# Side-chain replacements in a minibinder against RsbRA

The target was the RsbT co-antagonist protein RsbRA, from Eubacteriales.

Target sequence: MSNTNENAKIIKNRETILEKWLLELNSHKLIGSGVFQEREVEEMGRKIFNAFLTMLKLNDEINWGSNDLVEIGQIVAEFSKKMATRGQTPTVATNFIYSLKSIVFESLQDYYSDSQELLNKEIIRISDVLDKIGLRSFDYFVQEREEIIKVQQEDMMELSTPVIKIWDGILAVPLIGTLDSKRTQLIMEKLLEMIVNTSSKVAIVDITGVGTVDTLVANHLIKTATATKLIGAEIIITGISPVIAQTIVHLGVDLSGMITRAIMEDGIKLAMEMCSYKVVKAINNI

Starting binder: MSPEDVVRPIRGIMAYIFWASNPTENLSFIRRFIRRLERALGPDDPLVKELKAALRDLAAEGPTDPEEIERARRRYLRRFERILERYLRSQ

This is the structural model for those sequences.
Amino acid sequence: MSNTNENAKIIKNRETILEKWLLELNSHKLIGSGVFQEREVEEMGRKIFNAFLTMLKLNDEINWGSNDLVEIGQIVAEFSKKMATRGQTPTVATNFIYSLKSIVFESLQDYYSDSQELLNKEIIRISDVLDKIGLRSFDYFVQEREEIIKVQQEDMMELSTPVIKIWDGILAVPLIGTLDSKRTQLIMEKLLEMIVNTSSKVAIVDITGVGTVDTLVANHLIKTATATKLIGAEIIITGISPVIAQTIVHLGVDLSGMITRAIMEDGIKLAMEMCSYKVVKAINNI
Amino acid sequence: MSPEDVVRPIRGIMAYIFWASNPTENLSFIRRFIRRLERALGPDDPLVKELKAALRDLAAEGPTDPEEIERARRRYLRRFERILERYLRSQ
Repeated sequence: MSNTNENAKIIKNRETILEKWLLELNSHKLIGSGVFQEREVEEMGRKIFNAFLTMLKLNDEINWGSNDLVEIGQIVAEFSKKMATRGQTPTVATNFIYSLKSIVFESLQDYYSDSQELLNKEIIRISDVLDKIGLRSFDYFVQEREEIIKVQQEDMMELSTPVIKIWDGILAVPLIGTLDSKRTQLIMEKLLEMIVNTSSKVAIVDITGVGTVDTLVANHLIKTATATKLIGAEIIITGISPVIAQTIVHLGVDLSGMITRAIMEDGIKLAMEMCSYKVVKAINNI
Repeated sequence: MSPEDVVRPIRGIMAYIFWASNPTENLSFIRRFIRRLERALGPDDPLVKELKAALRDLAAEGPTDPEEIERARRRYLRRFERILERYLRSQ
């Protein structure tokens, strides 16, 4: 049984409830000082409070994908994003929303002093709405943190394995550590871009420091070598250990069309020859 | 500007389309090469206009199904190849 007349008591007293809640929020018990300015906390609080009041008026089950809830979902998402980007925990973000419970429940005791039954029904309904907002905020918070971590990992990968121009027309990529498909994709994309931008004829990909190669990594290497030939350049793979060679054969991957050398030095020598360079030792006259 | 300075970025676009898992997902790579050619040839150059039109059409794609991705890959590889061939005939 739904009773929309009970919303009128909260709506009539909404300014008093909001004022009490904003004072609680600005007391710094939930959010440490210096994380947000007081006006930012009040803005977040006002938006969440308005979303709460709007949801109290809804009679249907909450479907966050529906047009009726798009604006409320955006308010909750914005709140969660602000909390996540300022380094707050999901617990702090959720408790921000749930701190409204005690404020509203104190007020309801006065408003429904004549009927314990109505008070209990209203407490249950308000708790349900706030729990749904809090759970939705938690989901957005986790999403935002995962995106931040993803961006940071991509930035670290770029810094950790640079594509290096070692000579006119020659690039080198020393690969070190564990290769997964995503890291390999980012490195190979950068390599293709640099081959075009520097008009390089040869790129050396050294895997001496790589312990294992799976099917996805091996396929990226082969596709990159083929793509490089389309540009009119070549890839030399160096540092294929006996273990990696055995793994590639086991995976059924054919490297017979690939140029390989045992070590980087041999790759550089071949690259110089392919670019029509000759390296000679200087004669010492002293 | 030598023909090689035009051919190499176009072949770079084709190499990327061949190489990428979904060539419709990272258009910034292709856009950077087209902008480089635009700076060198001017925005009104017929080659630049053809390349921009191909990029717009590729950007309107959005397949997530592997078969549709491969059809798009083949279509745009052929399209950029035809653009390159027309340029080479005009040289």

Every structure and outcome here was predicted by computer, and none was measured.

## W19→Y, S21→P, T64→H

Binder W19, in helix 1, lay among target residues including M188, L192 and A227, and hydrogen-bonded to T224. Binder loop residues S21 and T64 had no steady contacts.

Compared with the starting design, this mutant lost predicted affinity. Y19 bonded to target H220 and T184 but left L192, T224 and A227, while P21 met target Q185. The smaller ring may have filled the site less well.

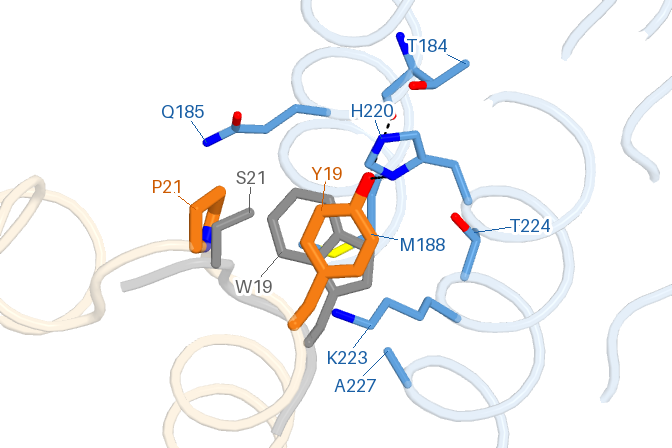
W19→Y and S21→P near target Q185, H220 and T224, with old side chains gray, new ones orange and target residues blue. Dashes in these pictures mark polar contacts in a single prediction; only those that persist from model to model count as bonds in the text.

## L27→R, F29→Y, A59→S

In helix 2, F29 rested against target E189, L192 and E193. Binder L27 and A59 had no regular partners.

Modelled engagement fell relative to the parent, the best design so far. Y29 added hydrogen bonds to the target backbone, but binder W19 lost some packing, which may have outweighed them.

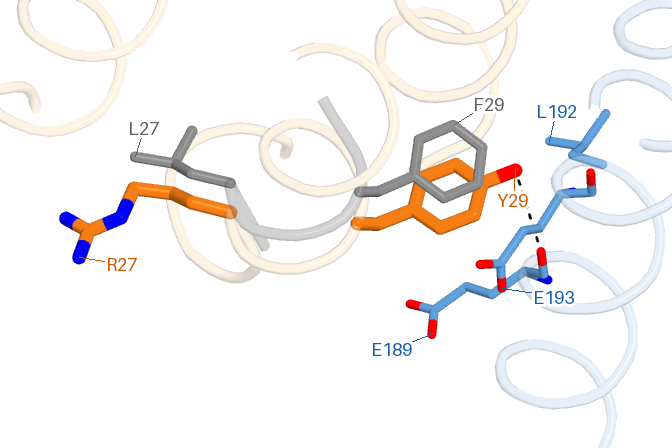
F29→Y and L27→R, with target E189, L192 and E193.

## P9→T, R36→K, A60→L

P9 in helix 1 grazed target V196, R36 in helix 2 hydrogen-bonded to target N197, and A60 in helix 3 made no lasting contact.

The prediction was a gain in affinity, and this mutant became the parent. T9 and K36 only brushed the target and L60 found no steady partner, so the contacts did not explain it.

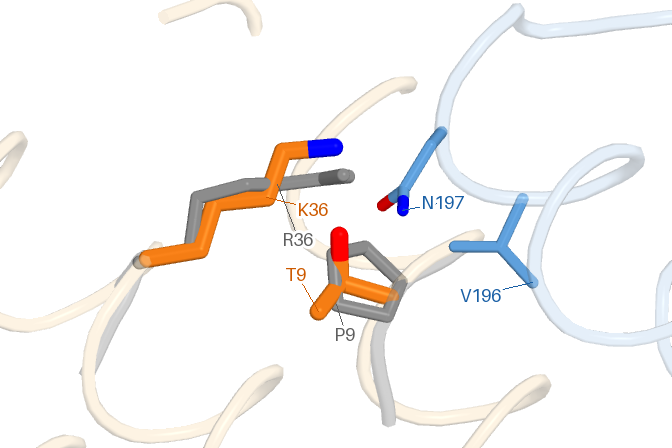
R36→K and P9→T beside target V196 and N197.

## R8→Q, W19→Y, R32→I

R8 in helix 1 hydrogen-bonded to target S199, W19 bonded to target T224, and R32 in helix 2 formed a salt bridge with target E193.

This form was predicted to perform far worse than the parent. Q8 bonded to the target's S200 backbone and Y19 kept much of the packing, but I32 lost contact. The missing charge pair plausibly contributed.

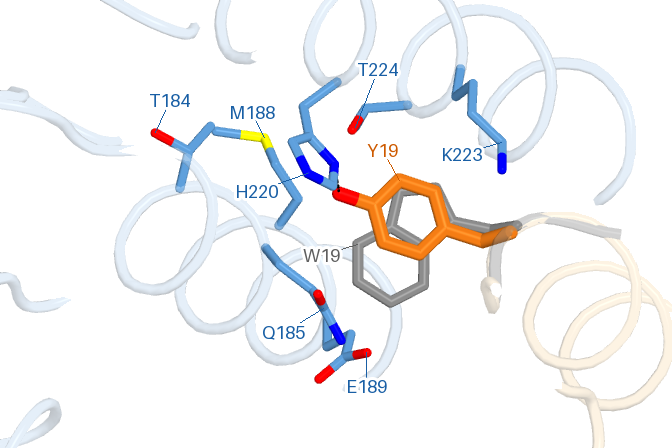
W19→Y near target H220 and T224, with the parent laid onto the new pose.

## F18→Y, S28→H, F29→Y

F18 in helix 1 lay against target T226, A227 and L230. S28 had no steady partner, while neighboring F29 touched target E189, L192 and E193.

Compared with the parent, this mutant gained predicted affinity, and its replacements were carried forward. Y18 kept the same partners. H28 reached target V151 and hydrogen-bonded to E154, which Y29 also touched. Recruiting this additional patch probably helped, though no replacement was tested alone.

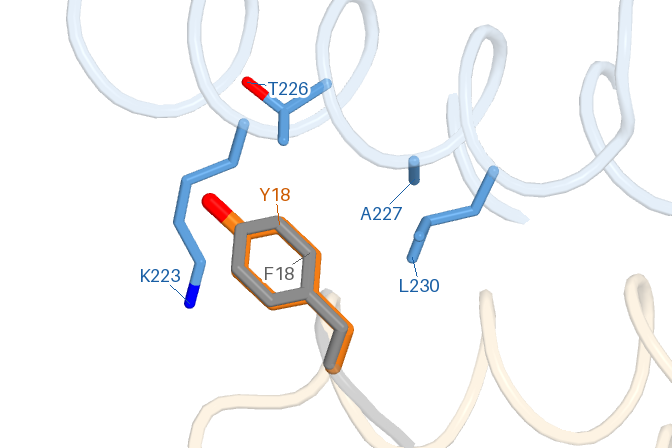
F18→Y near target T226, A227 and L230, with the earlier binder laid onto the new pose.

## Y18→F, R32→M, L60→Q

In the new parent, Y18 lay by target L230, and R32 paired with target E154 and E193. L60 now nestled against target G73, Q74 and Y140.

Computed engagement dropped sharply. F18 retained its contacts, but uncharged M32 merely leaned on target E193, and Q60 disengaged. The lost salt bridges and leucine packing were the likelier causes.

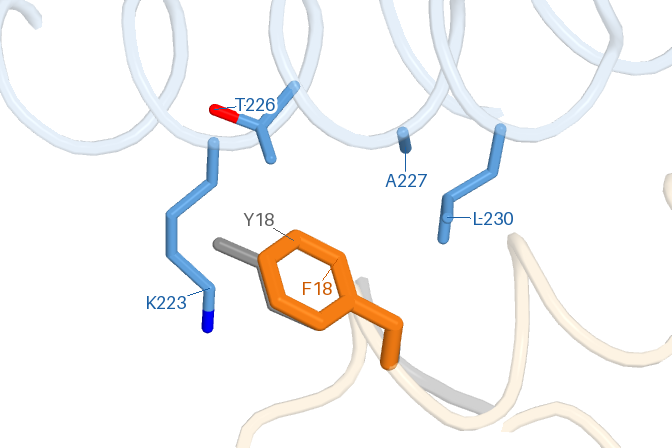
Y18→F beside target T226, A227 and L230.

## R8→N, W19→R, A20→Y

R8 hydrogen-bonded to the target backbone at I195 and S200, W19 filled its broad site, and loop residue A20 grazed target K223.

The result was a large predicted loss of affinity. N8 scarcely reached the target, and R19 bonded to target H220 and T224 but shed most of the ring's packing. Y20's new bond to target E189 apparently could not compensate.

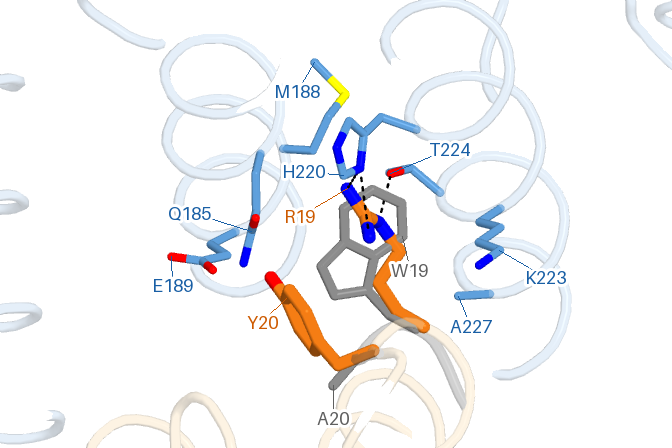
W19→R and A20→Y near target E189, H220 and T224.

## R11→M, L27→Y, L60→I

R11 in helix 1 rested on target L230 and I231, L27 on target Q143 and E147, and L60 by target Y140.

This mutant fared far worse than the parent in the prediction. It could not be placed reliably on the target, leaving no contacts to explain why.

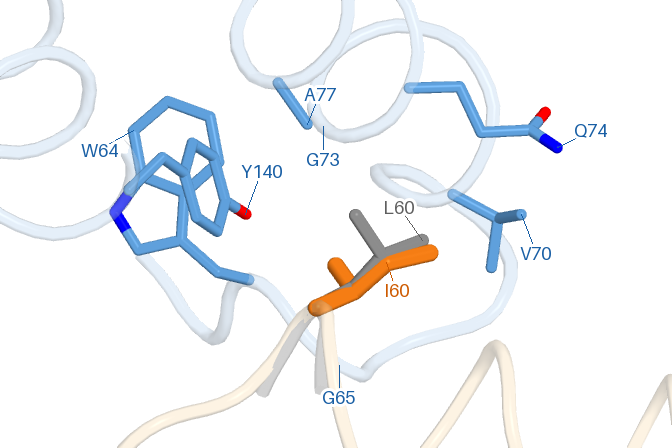
L60→I near target G73, Q74 and Y140, with the mutant laid onto the parent's pose.

## L27→N, Y29→R, R31→Q

Along helix 2, L27 touched target Q143 and E147, Y29 lay among target glutamates, and R31 formed a salt bridge with target E147.

Relative to the parent, predicted affinity declined. R29 made salt bridges with target E158, E189 and E193, but N27 and Q31 lost contact, and binder R32 released target E154. The new charge pairs seemingly did not repay those losses.

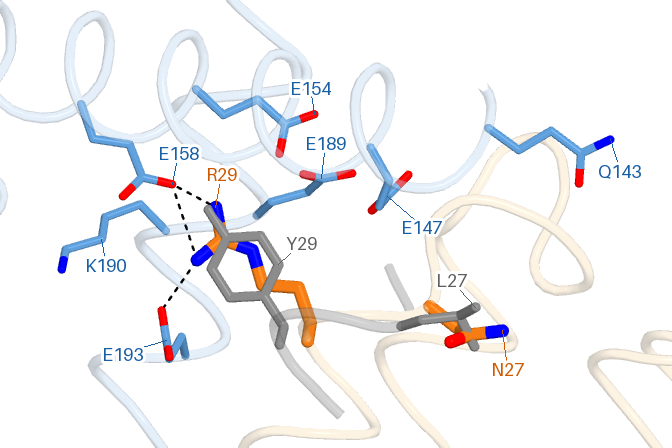
Y29→R and L27→N, with target E147, E158, E189 and E193.

## Y16→E, A20→L, L60→R

Y16 in helix 1 covered target L192 and bonded to the backbone of E189 and E193. A20 skimmed target K223, and L60 sat against target Y140.

Modelled engagement was greatly reduced. E16 and L20 made only glancing contact, and R60 held none. Likely causes were a negative charge beside target glutamates and the loss of leucine's nonpolar packing.

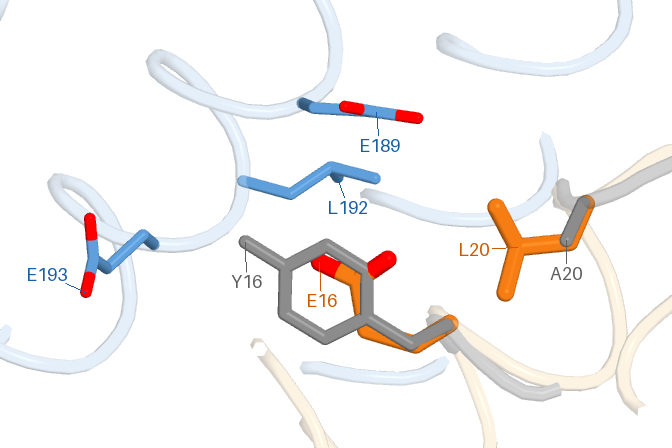
Y16→E and A20→L near target E189, L192 and E193.

## W19→L, F33→R, L60→W

W19 spanned the site between target M188 and A227, F33 in helix 2 covered target E193 and V196, and L60 adjoined target G73.

Predicted affinity fell steeply, and no trustworthy complex emerged. Removing aromatic packing or crowding position 60 could have been responsible, but neither could be confirmed.

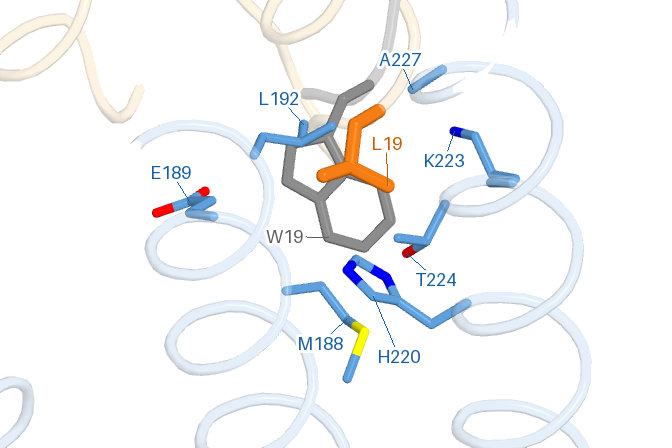
W19→L, with target M188, L192 and K223.

## G12→N, M14→F, A15→G

In helix 1, G12 brushed target V196 and I231, M14 grazed target L230, and A15 fitted against target A227 and I231.

This form was expected to bind far worse than the parent. Its placement was uncertain, so crowding at position 12 and a helix loosened by glycine at 15 remained conjectures.

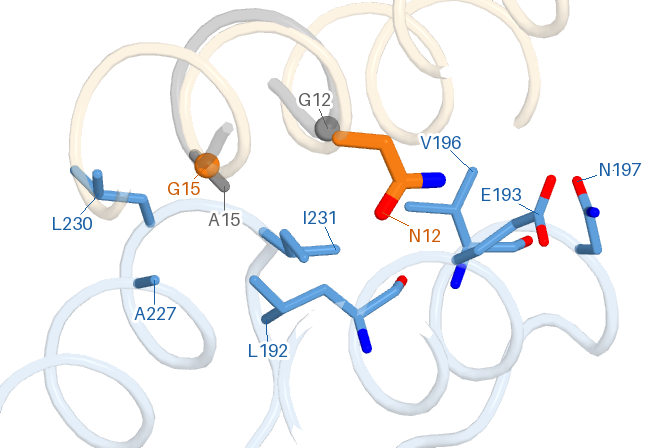
G12→N and A15→G near target V196, A227 and I231, with the mutant laid onto the parent's pose.

## R8→W, A15→I, S21→W

R8 bonded to the target backbone, A15 sat against target A227 and I231, and S21 lightly touched target K223.

Against the parent, this mutant showed a large loss of predicted affinity, with no dependable binding arrangement. All the replacements added bulk, which perhaps kept helix 1 from seating.

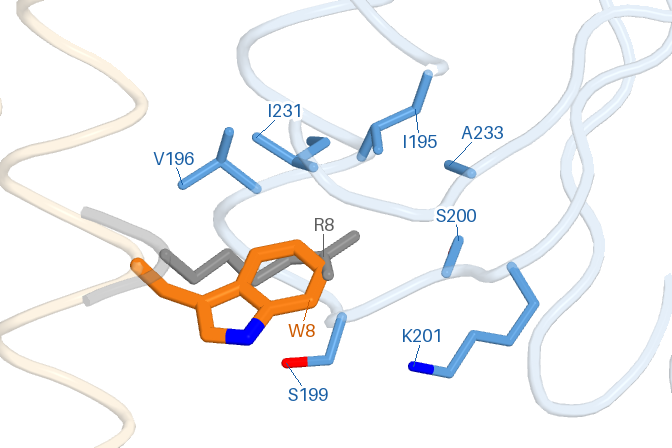
R8→W, with target I195, S199 and S200.

## R31→Q, F33→L, R56→H

R31 paired with target E147, F33 covered target E193 and V196, and R56 in helix 3 leaned on target Q74.

Computed engagement was much weaker. Q31 and H56 lost their partners, and L33 kept only target V196. Shorter side chains and a missing salt bridge probably loosened several patches together.

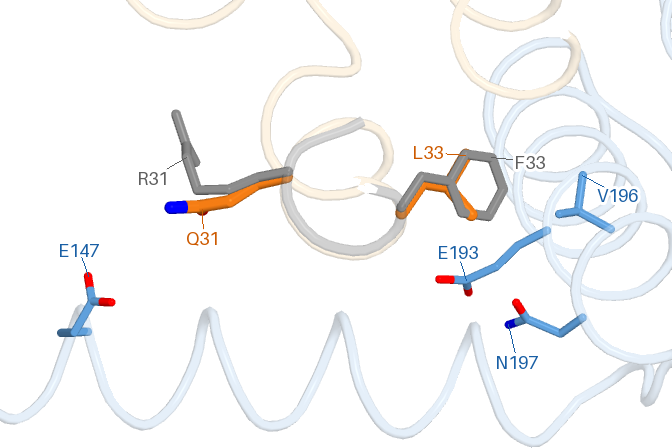
F33→L and R31→Q near target E147, E193 and V196.

## E25→T, L27→I, K36→I

In helix 2, E25 skimmed target K150 and Q185, L27 touched target Q143 and E147, and K36 hydrogen-bonded to target N197 in this parent.

A large affinity loss was predicted. T25 only grazed target Q143, I27 lost contact, and I36 could not make the hydrogen bond. These side chains all branch close to the backbone, which may also have destabilized the helix.

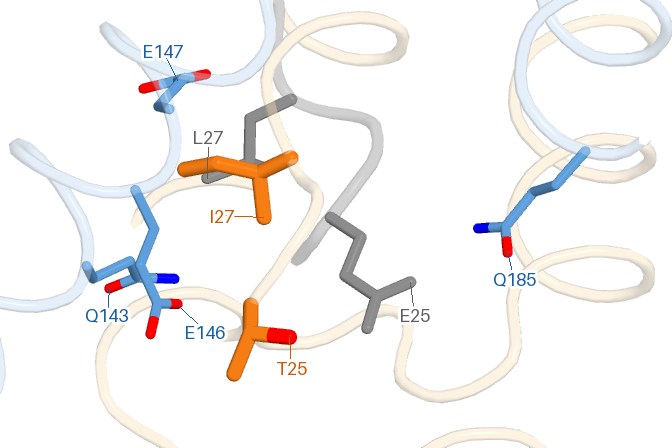
L27→I and E25→T, with target Q143, E147 and Q185.

## Y16→V, W19→Y, R56→L

Y16 and W19 shared target E189 and L192, while R56 touched target Q74.

This mutant was modelled as performing worse than the parent. Y19 kept most partners, though not target A227, and L56 still met target Q74. V16 lost contact, suggesting that valine was too short to stand in for the ring.

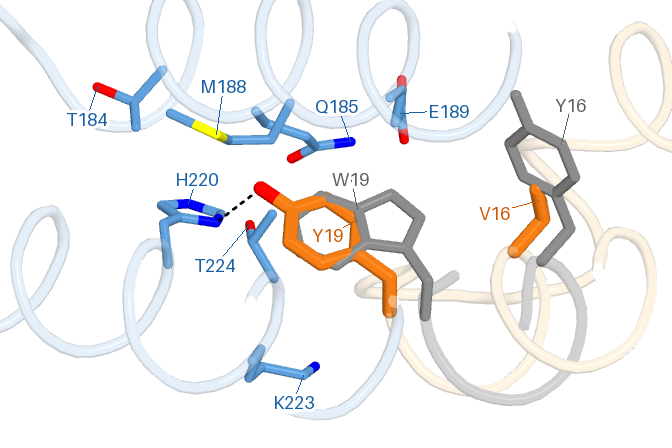
W19→Y and Y16→V near target E189, H220 and K223.

## R8→K, H28→S, R56→E

R8 bonded to target I195 and S200, H28 engaged target V151 and E154, and R56 rested on target Q74.

Compared with the parent, predicted affinity was far lower. K8 kept the bond to target S200, but S28 and E56 disengaged, the binder shifted, and its Y16 lost hydrogen bonds. Those outer contacts may have helped hold the binder in register.

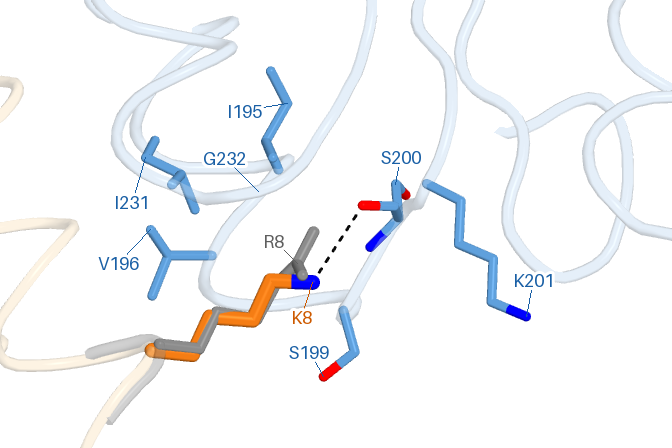
R8→K beside target I195, S199 and S200.

## The design with P9→T, F18→Y, S28→H, F29→Y, R36→K and A60→L

The best design was the fifth mutant, which inherited the third's replacements. It ranked far above the start, with a confidently predicted interface.

Final binder: MSPEDVVRTIRGIMAYIYWASNPTENLHYIRRFIRKLERALGPDDPLVKELKAALRDLALEGPTDPEEIERARRRYLRRFERILERYLRSQ

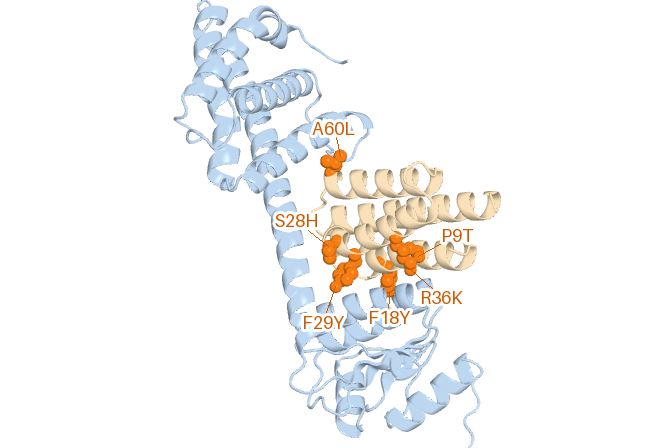
The whole final complex, with the target pale blue, the binder pale orange and side chains that differ from the start as orange spheres.

Because replacements came in groups, preferences at single positions remained inferences. On binder helix 1, the predictions favored tryptophan at 19, aromatic rings at 16 and 18, small residues at 12 and 15, and arginine at 8 to reach the target backbone.

On helix 2, they favored H28, Y29, R31 and R32 facing the target's glutamates, flanked by nonpolar L27 and F33. On helix 3, they favored leucine at 60 against target Y140, and a side chain at 56 able to rest on target Q74.

They disfavored shrinking the interface rings, adding bulk along helix 1, placing an acid at 16 and neutralizing the salt-bridging arginines. New polar contacts were generally a poor trade when existing packing was lost.